Client: The target is the preprotein translocase subunit SecB from an unclassified Treponema: MNNEYTEFVKAIELSAVNLVESHEKVFFTPSDAQLDKVKIDTEHAYNKDDPINQDSTLLNHHKYKFTFSVDDKTYFVAEYIVFIAFTIKDKETVERLLKIEEIKQMFINKQIDRLVWSYLRGIVMDAFNKHSLRPIPLPLLC

The starting nanobody, numbered sequentially like the target, is: QVQLQESGGGLVQPGGSLRLSCAASGTTFRLQGLGWYRQAPGKERELVASIYGVGRAKYAESVEGRFTISRDNVKNTLYLQMNSLKPEDTAMYYCRDLFDGSWGQGTQVTVSS

Modelled complex:
């Protein structure tokens, strides 16, 4: 499985990561003291039929909702739909290996989710700054 | 929970047109990923068209140039305009929320002489 996953990854190349939709809402501005203990809740969804092979491209849409709370009160919510795409360098290899559910899940978990998370870390930092809130970086993925 | 209700199916002659509607409720429509699927007798459901947020629409090759997916955020309604219909377009058509996986009940489209 690791050998086949490596073969799959070598058969593609990242070509796009961008926002499709965003929605951000401030409910109140916490005090500096409250910001010592910010809680971040994350909701994530994607179409399980993704990634879709279309015109020699693998593409995915991922929805994330981040809820930021202090003292059990939500003060900021940020929601995004992210598009991510990969150019297919070896069509026969991708068509064969993408049929294997374990390879598909490894691709989503180890490449797509991590790339989208890193992209969104920057977007979320900018969102805090745009709304005059002290930035809270997204945590590392385990 | 998202609730989806399709309408607008019917019997039409080859070359005709139909417009399907999908009324969505229960969540923020603007932030949905939505799609139309179809299932012909004896076949698996297949994606016909999808749209995520205000992003560009995507189409199956078999319908590109003939079908147009669109959305009305005021009415919380997804549309599928189907032009130049062919007998092979005969199927039950379903609306789907692409993030939570919910399906509508379906609306029948029949293209025959």

Consultant: Every structure and outcome here is computed, not measured, and the designs are judged at their predicted interfaces.

Client: What does Leu98Asn do in the nanobody's CDR3?

Consultant: It is strongly disfavored by the calculation. Leu98 lies against the target's Asn47, whereas the mutant has no reliable binding pose. A shorter, polar side chain may lose useful nonpolar contact there. The starting design remains the baseline.

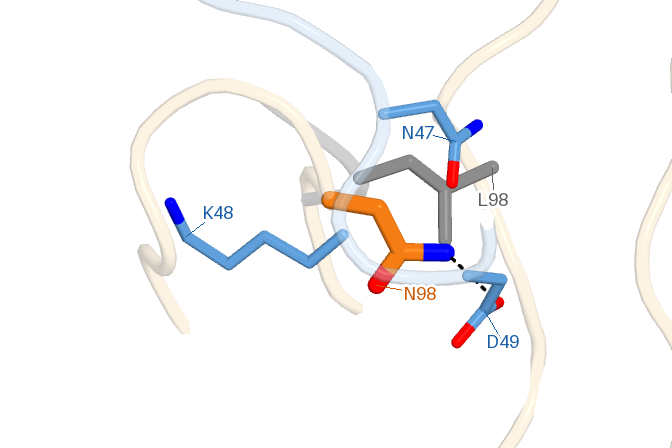
Leu98Asn near Asn47, Lys48 and Asp49, with the old side chain gray, the new one orange and target residues blue. Here and below, any dashes link polar atoms that lie close in one sampled model; only those that persist from model to model count as bonds in the text.

Client: And Gly53Phe, in CDR2?

Consultant: That is expected to hurt badly. Gly53 only grazes the target's Glu21 and Ile81, and with phenylalanine no dependable complex emerges. Perhaps the ring has no room, or the loop needs glycine's flexibility.

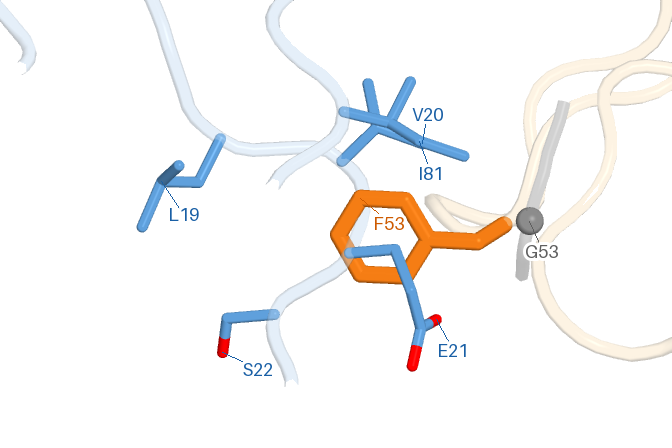
Gly53Phe overlaid on the baseline pose, near target Glu21 and Ile81.

Client: How does Val54Ile/Phe99Pro fare?

Consultant: This mutant is expected to be a much weaker binder, and its placement is uncertain. Val54 merely brushes the target, but Phe99 in CDR3 nestles among target Ala45, Tyr46, His62, Lys63 and Ile81. Proline removes that ring and constrains the backbone, making it the likelier cause, though the pair isn't separated.

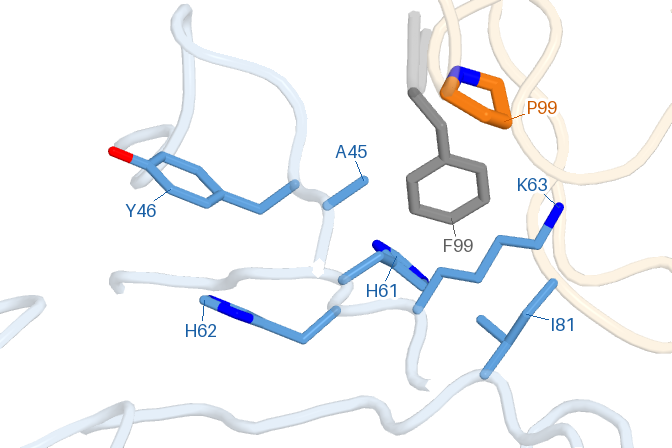
Phe99Pro overlaid on the baseline pose, among target Ala45, Tyr46, His62, Lys63 and Ile81.

Client: What about Tyr52Arg/Arg96Tyr?

Consultant: The pair is computed to be highly unfavorable. In the baseline, CDR2's Tyr52 rests on target His61, and CDR3's Arg96 forms a salt bridge with target Asp49. The swap removes both that ring and that charge pairing, and no convincing pose remains. Either loss could matter.

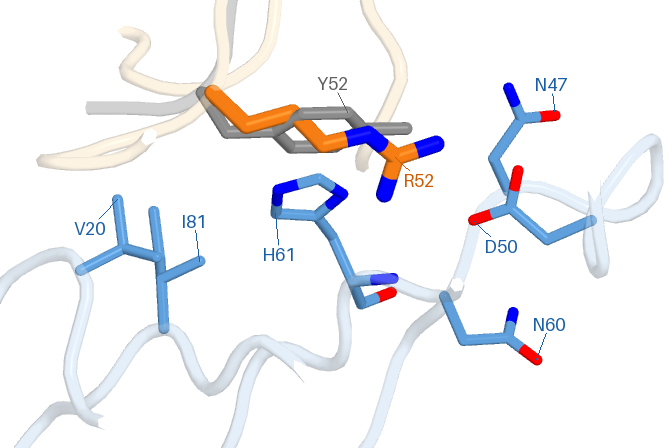
Tyr52Arg overlaid on the baseline pose, near target Asn47, Asp50 and His61.

Client: What happens with Leu31Tyr, in CDR1?

Consultant: The calculation disfavors it heavily. Leu31 fits against the target's Glu21, His23 and Glu79, while the tyrosine mutant can't be placed with confidence. A broad, rigid ring may be too much for that space.

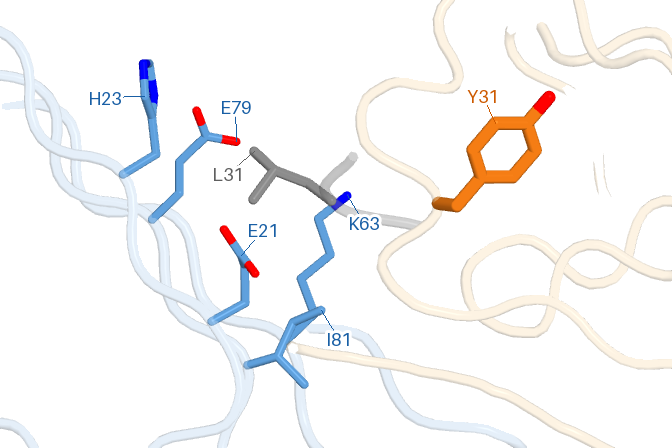
Leu31Tyr overlaid on the baseline pose, near target Glu21, His23 and Glu79.

Client: And Tyr52Phe/Gly53Ser?

Consultant: Together they are expected to hurt a great deal. Phenylalanine keeps the ring that meets target His61, and serine is small, yet the pose becomes unreliable. Both replacements of Gly53 accompany large losses, hinting that glycine matters, although the missing tyrosine hydroxyl could contribute here.

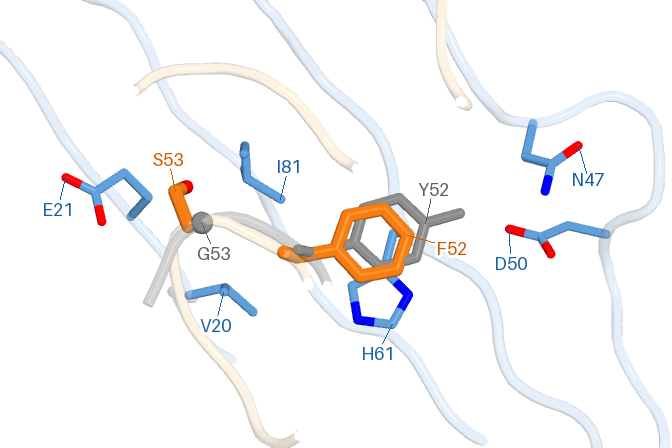
Tyr52Phe/Gly53Ser overlaid on the baseline pose, near target Glu21, Asn47, His61 and Ile81.

Client: What does Lys58Arg do in CDR2?

Consultant: It is favored by the calculation and becomes the baseline. Lysine only skims the target's Gln54 and Leu59, whereas arginine settles against Leu59. The charge is unchanged, so the benefit plausibly comes from arginine's longer reach and broad, flat tip.

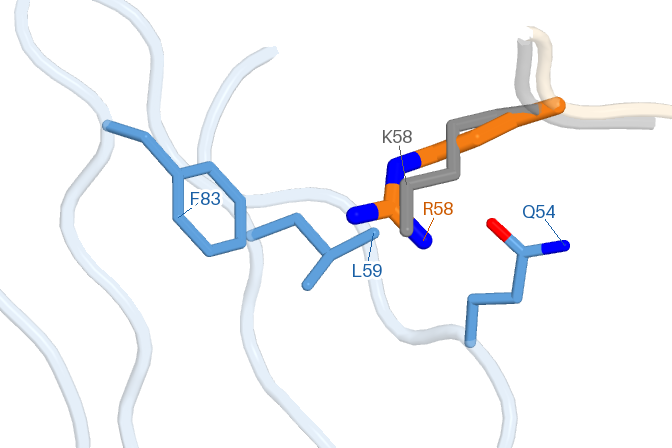
Lys58Arg beside target Gln54, Leu59 and Phe83.

Client: How about Leu31Asn/Arg58Leu?

Consultant: That is computed to be unfavorable. In this baseline, Leu31 contacts target Glu21, His23, Glu79, Tyr80 and Ile81. Asparagine retains the backbone hydrogen bond to target Lys63 and adds a hydrogen bond to Glu79, but packs only against His23. The binder's Val54 also loses its packing on Glu21. Since Leu58 still meets target Leu59, I suspect the reduced packing around position 31.

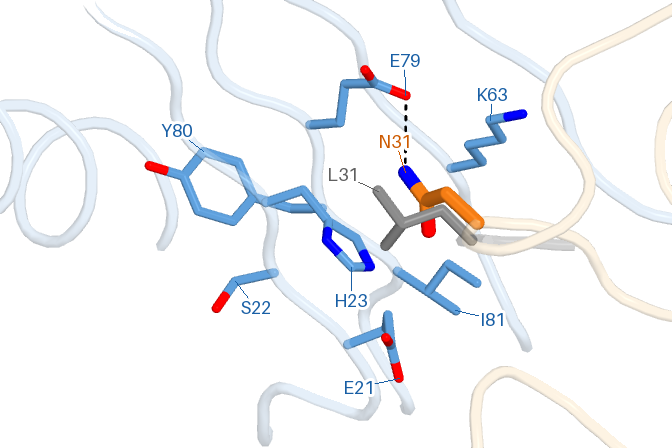
Leu31Asn among target Glu21, His23, Lys63, Glu79, Tyr80 and Ile81.

Client: And Arg30Ser/Tyr52Phe?

Consultant: I expect a weaker binder from the predictions. Arg30 in CDR1 leans on target His23 and forms a salt bridge with Glu79, and serine does neither. Phe52 still contacts target His61 and Asn47, but lacks tyrosine's hydrogen bond to Asn47. The binder's Val54 loses its hold on target Glu21 too, so the cost may be shared.

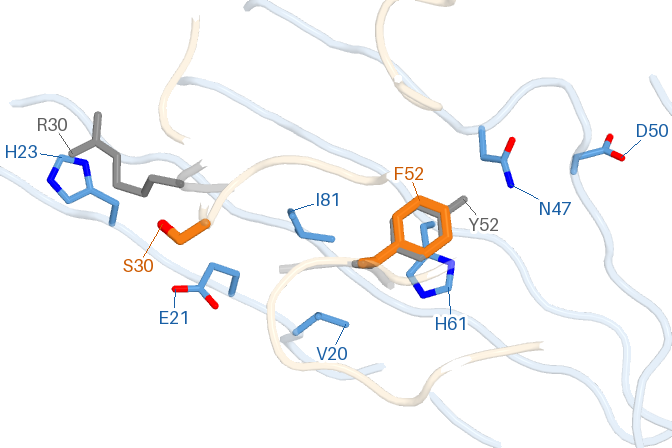
Arg30Ser/Tyr52Phe near target Glu21, His23, Asn47 and His61.

Client: What comes of Leu31Tyr/Leu98Tyr?

Consultant: It is sharply disfavored by the calculation. The leucines' contacts, around target His23 and at Asn47 respectively, give way to an uncertain pose. Tyr31 alone was already very costly, so this says little about Tyr98.

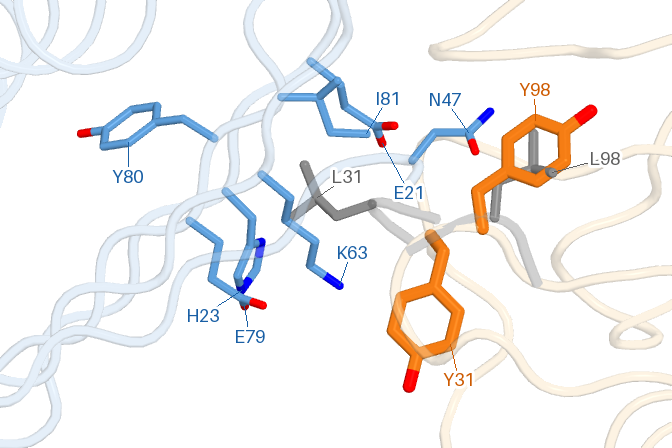
Leu31Tyr/Leu98Tyr overlaid on the baseline pose, near target His23, Asn47 and Glu79.

Client: And Arg58Asn/Leu98Ile?

Consultant: This pair is expected to hurt. Ile98 preserves the contact with target Asn47, but the short Asn58 only brushes the Leu59 that arginine lay against. The binder's Leu31 gains a backbone hydrogen bond to target Glu21, while Val54 loses its own, along with its packing there. Lost reach at position 58 is a reasonable suspect, though isoleucine's branching may also count.

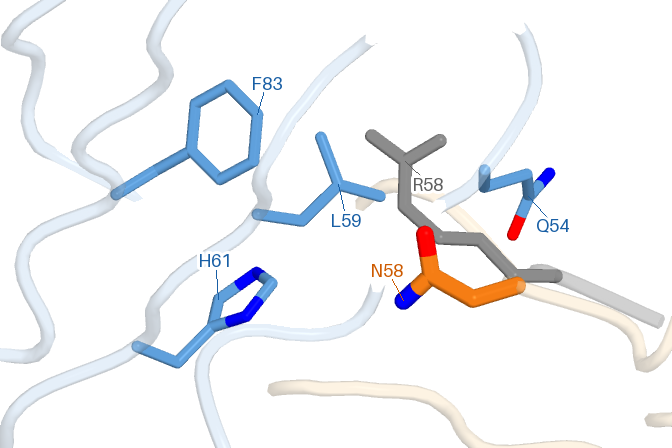
Arg58Asn near target Gln54, Leu59, His61 and Phe83.

Client: What about Leu31Met/Ala57Thr?

Consultant: This mutant is expected to be a stronger binder, and both replacements enter the baseline. Met31 keeps leucine's contacts and also reaches target Ser22, suggesting that a flexible, unbranched chain suits the site. Position 57 has no consistent target contact before or after, but could influence CDR2, where Arg56 now lies against target His61 and Phe83. The binder's Arg30 also gains packing on target Glu21. The gain comes despite lost hydrogen bonds from the binder's Tyr37, Tyr52 and Val54, and neither replacement can claim it alone.

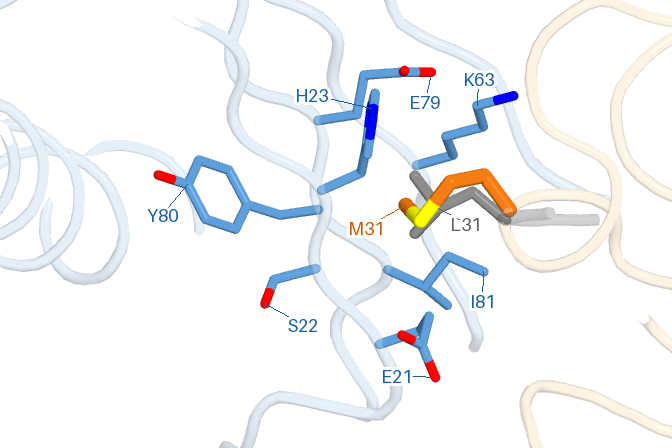
Leu31Met among target Glu21, Ser22, His23, Lys63, Glu79, Tyr80 and Ile81.

Client: How does Arg30Lys/Leu98Asn do?

Consultant: It is computed to be very unfavorable, with no trustworthy pose. Arg30 now packs against target Glu21 and His23, with a salt bridge to Glu21, and lysine would preserve its charge. Asn98, which replaces the leucine at target Asn47, was very costly by itself and could explain the result.

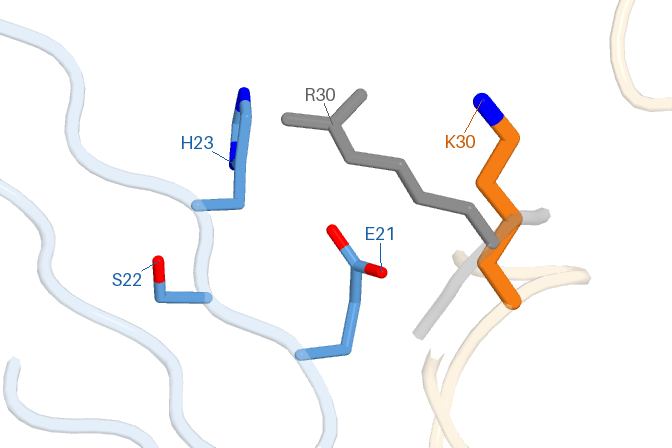
Arg30Lys overlaid on the baseline pose, near target Glu21, Ser22 and His23.

Client: And Arg30Leu/Leu98Tyr?

Consultant: Here a far weaker binder is expected, and the complex is poorly defined. Leu30 cannot form arginine's salt bridge with target Glu21, and Tyr98 brings a bulky ring to target Asn47. Their effects can't be untangled.

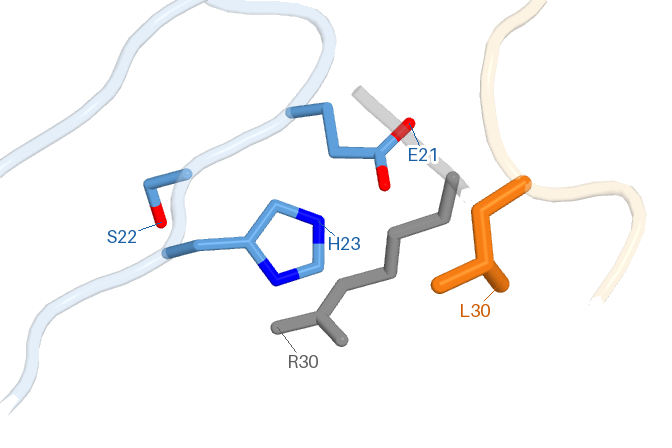
Arg30Leu near target Glu21, Ser22 and His23.

Client: What does Thr28Asn/Arg30Lys do?

Consultant: It is expected to help, and becomes the baseline. Asn28 in CDR1 rests on target His23, as threonine did. Lys30 keeps the packing on Glu21 and His23, but trades the salt bridge for a hydrogen bond to the backbone of target Ser22. Meanwhile, the binder's Arg58 shifts from target Leu59 to Ile52. The new bond may contribute, though neither replacement is tested alone.

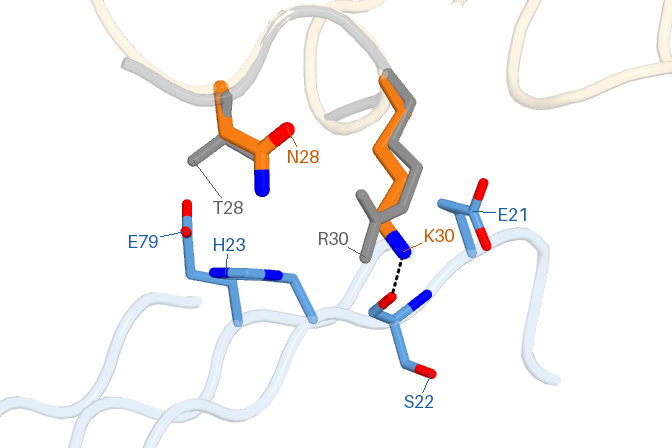
Thr28Asn/Arg30Lys beside target Glu21, Ser22, His23 and Glu79.

Client: And Phe99Tyr?

Consultant: The calculation strongly disfavors it. Adding just a hydroxyl to the ring that sits among target Ala45, Tyr46, His62, Lys63 and Ile81 leaves no credible pose. That pocket may lack room or a hydrogen-bonding partner for it.

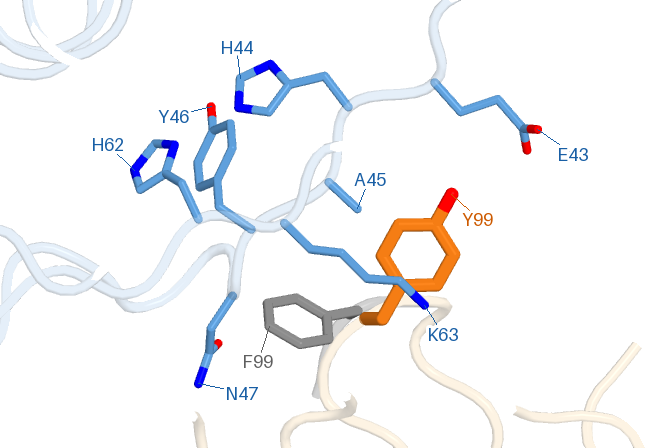
Phe99Tyr overlaid on the baseline pose, near target Ala45, Tyr46, His62 and Lys63.

Client: What about Lys30Leu?

Consultant: It is expected to hurt severely. Leucine still touches target Glu21, but loses the His23 contact and the hydrogen bond to Ser22. The binder's Asn28 comes away from His23 as well. This position seems to need a long side chain that can donate a hydrogen bond.

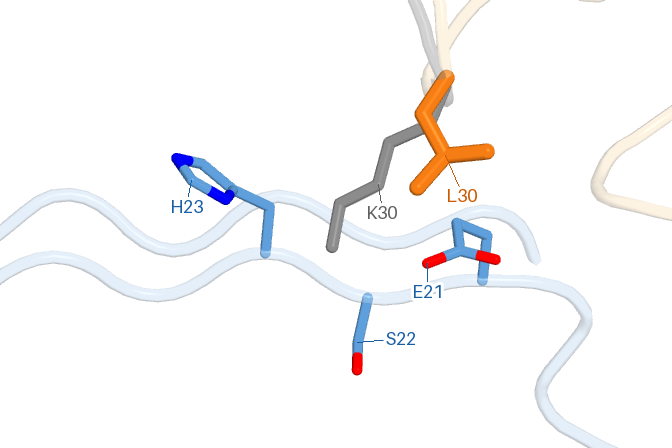
Lys30Leu beside target Glu21, Ser22 and His23.

Client: Which design comes out best overall?

Consultant: The one carrying Thr28Asn/Arg30Lys/Leu31Met/Ala57Thr/Lys58Arg. It has a confidently modelled interface and is expected to be a much stronger binder than the start.

Its sequence is: QVQLQESGGGLVQPGGSLRLSCAASGTNFKMQGLGWYRQAPGKERELVASIYGVGRTRYAESVEGRFTISRDNVKNTLYLQMNSLKPEDTAMYYCRDLFDGSWGQGTQVTVSS

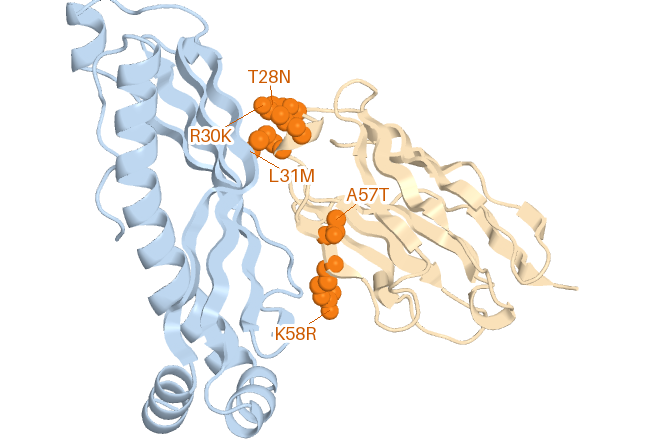
The whole final complex, with the target pale blue, the binder pale orange and the side chains that differ from the start as orange spheres.

Client: So what does this target want from a binder?

Consultant: The predictions favor close packing by all three loops. In CDR1, they favor a long, positively charged residue at 30, beside target Glu21, Ser22 and His23, and a flexible nonpolar one at 31, reaching across to Glu79, Tyr80 and Ile81. Asn28 adds contact with His23.

In CDR2, the favored design keeps Gly53, sets Tyr52 against target His61 and lays Arg56 on His61 and Phe83. The long Arg58 reaches target Ile52 and hydrogen-bonds to Gln54. In CDR3, Leu98 covers target Asn47, and Phe99 fills the pocket lined by Ala45, Tyr46, His62, Lys63 and Ile81.

The clearest things to avoid are leucine at 30, tyrosine at 31 or 99, phenylalanine at 53 and asparagine at 98. Shorter side chains at 30, 31 and 58 also look unpromising, though that evidence comes largely from paired replacements.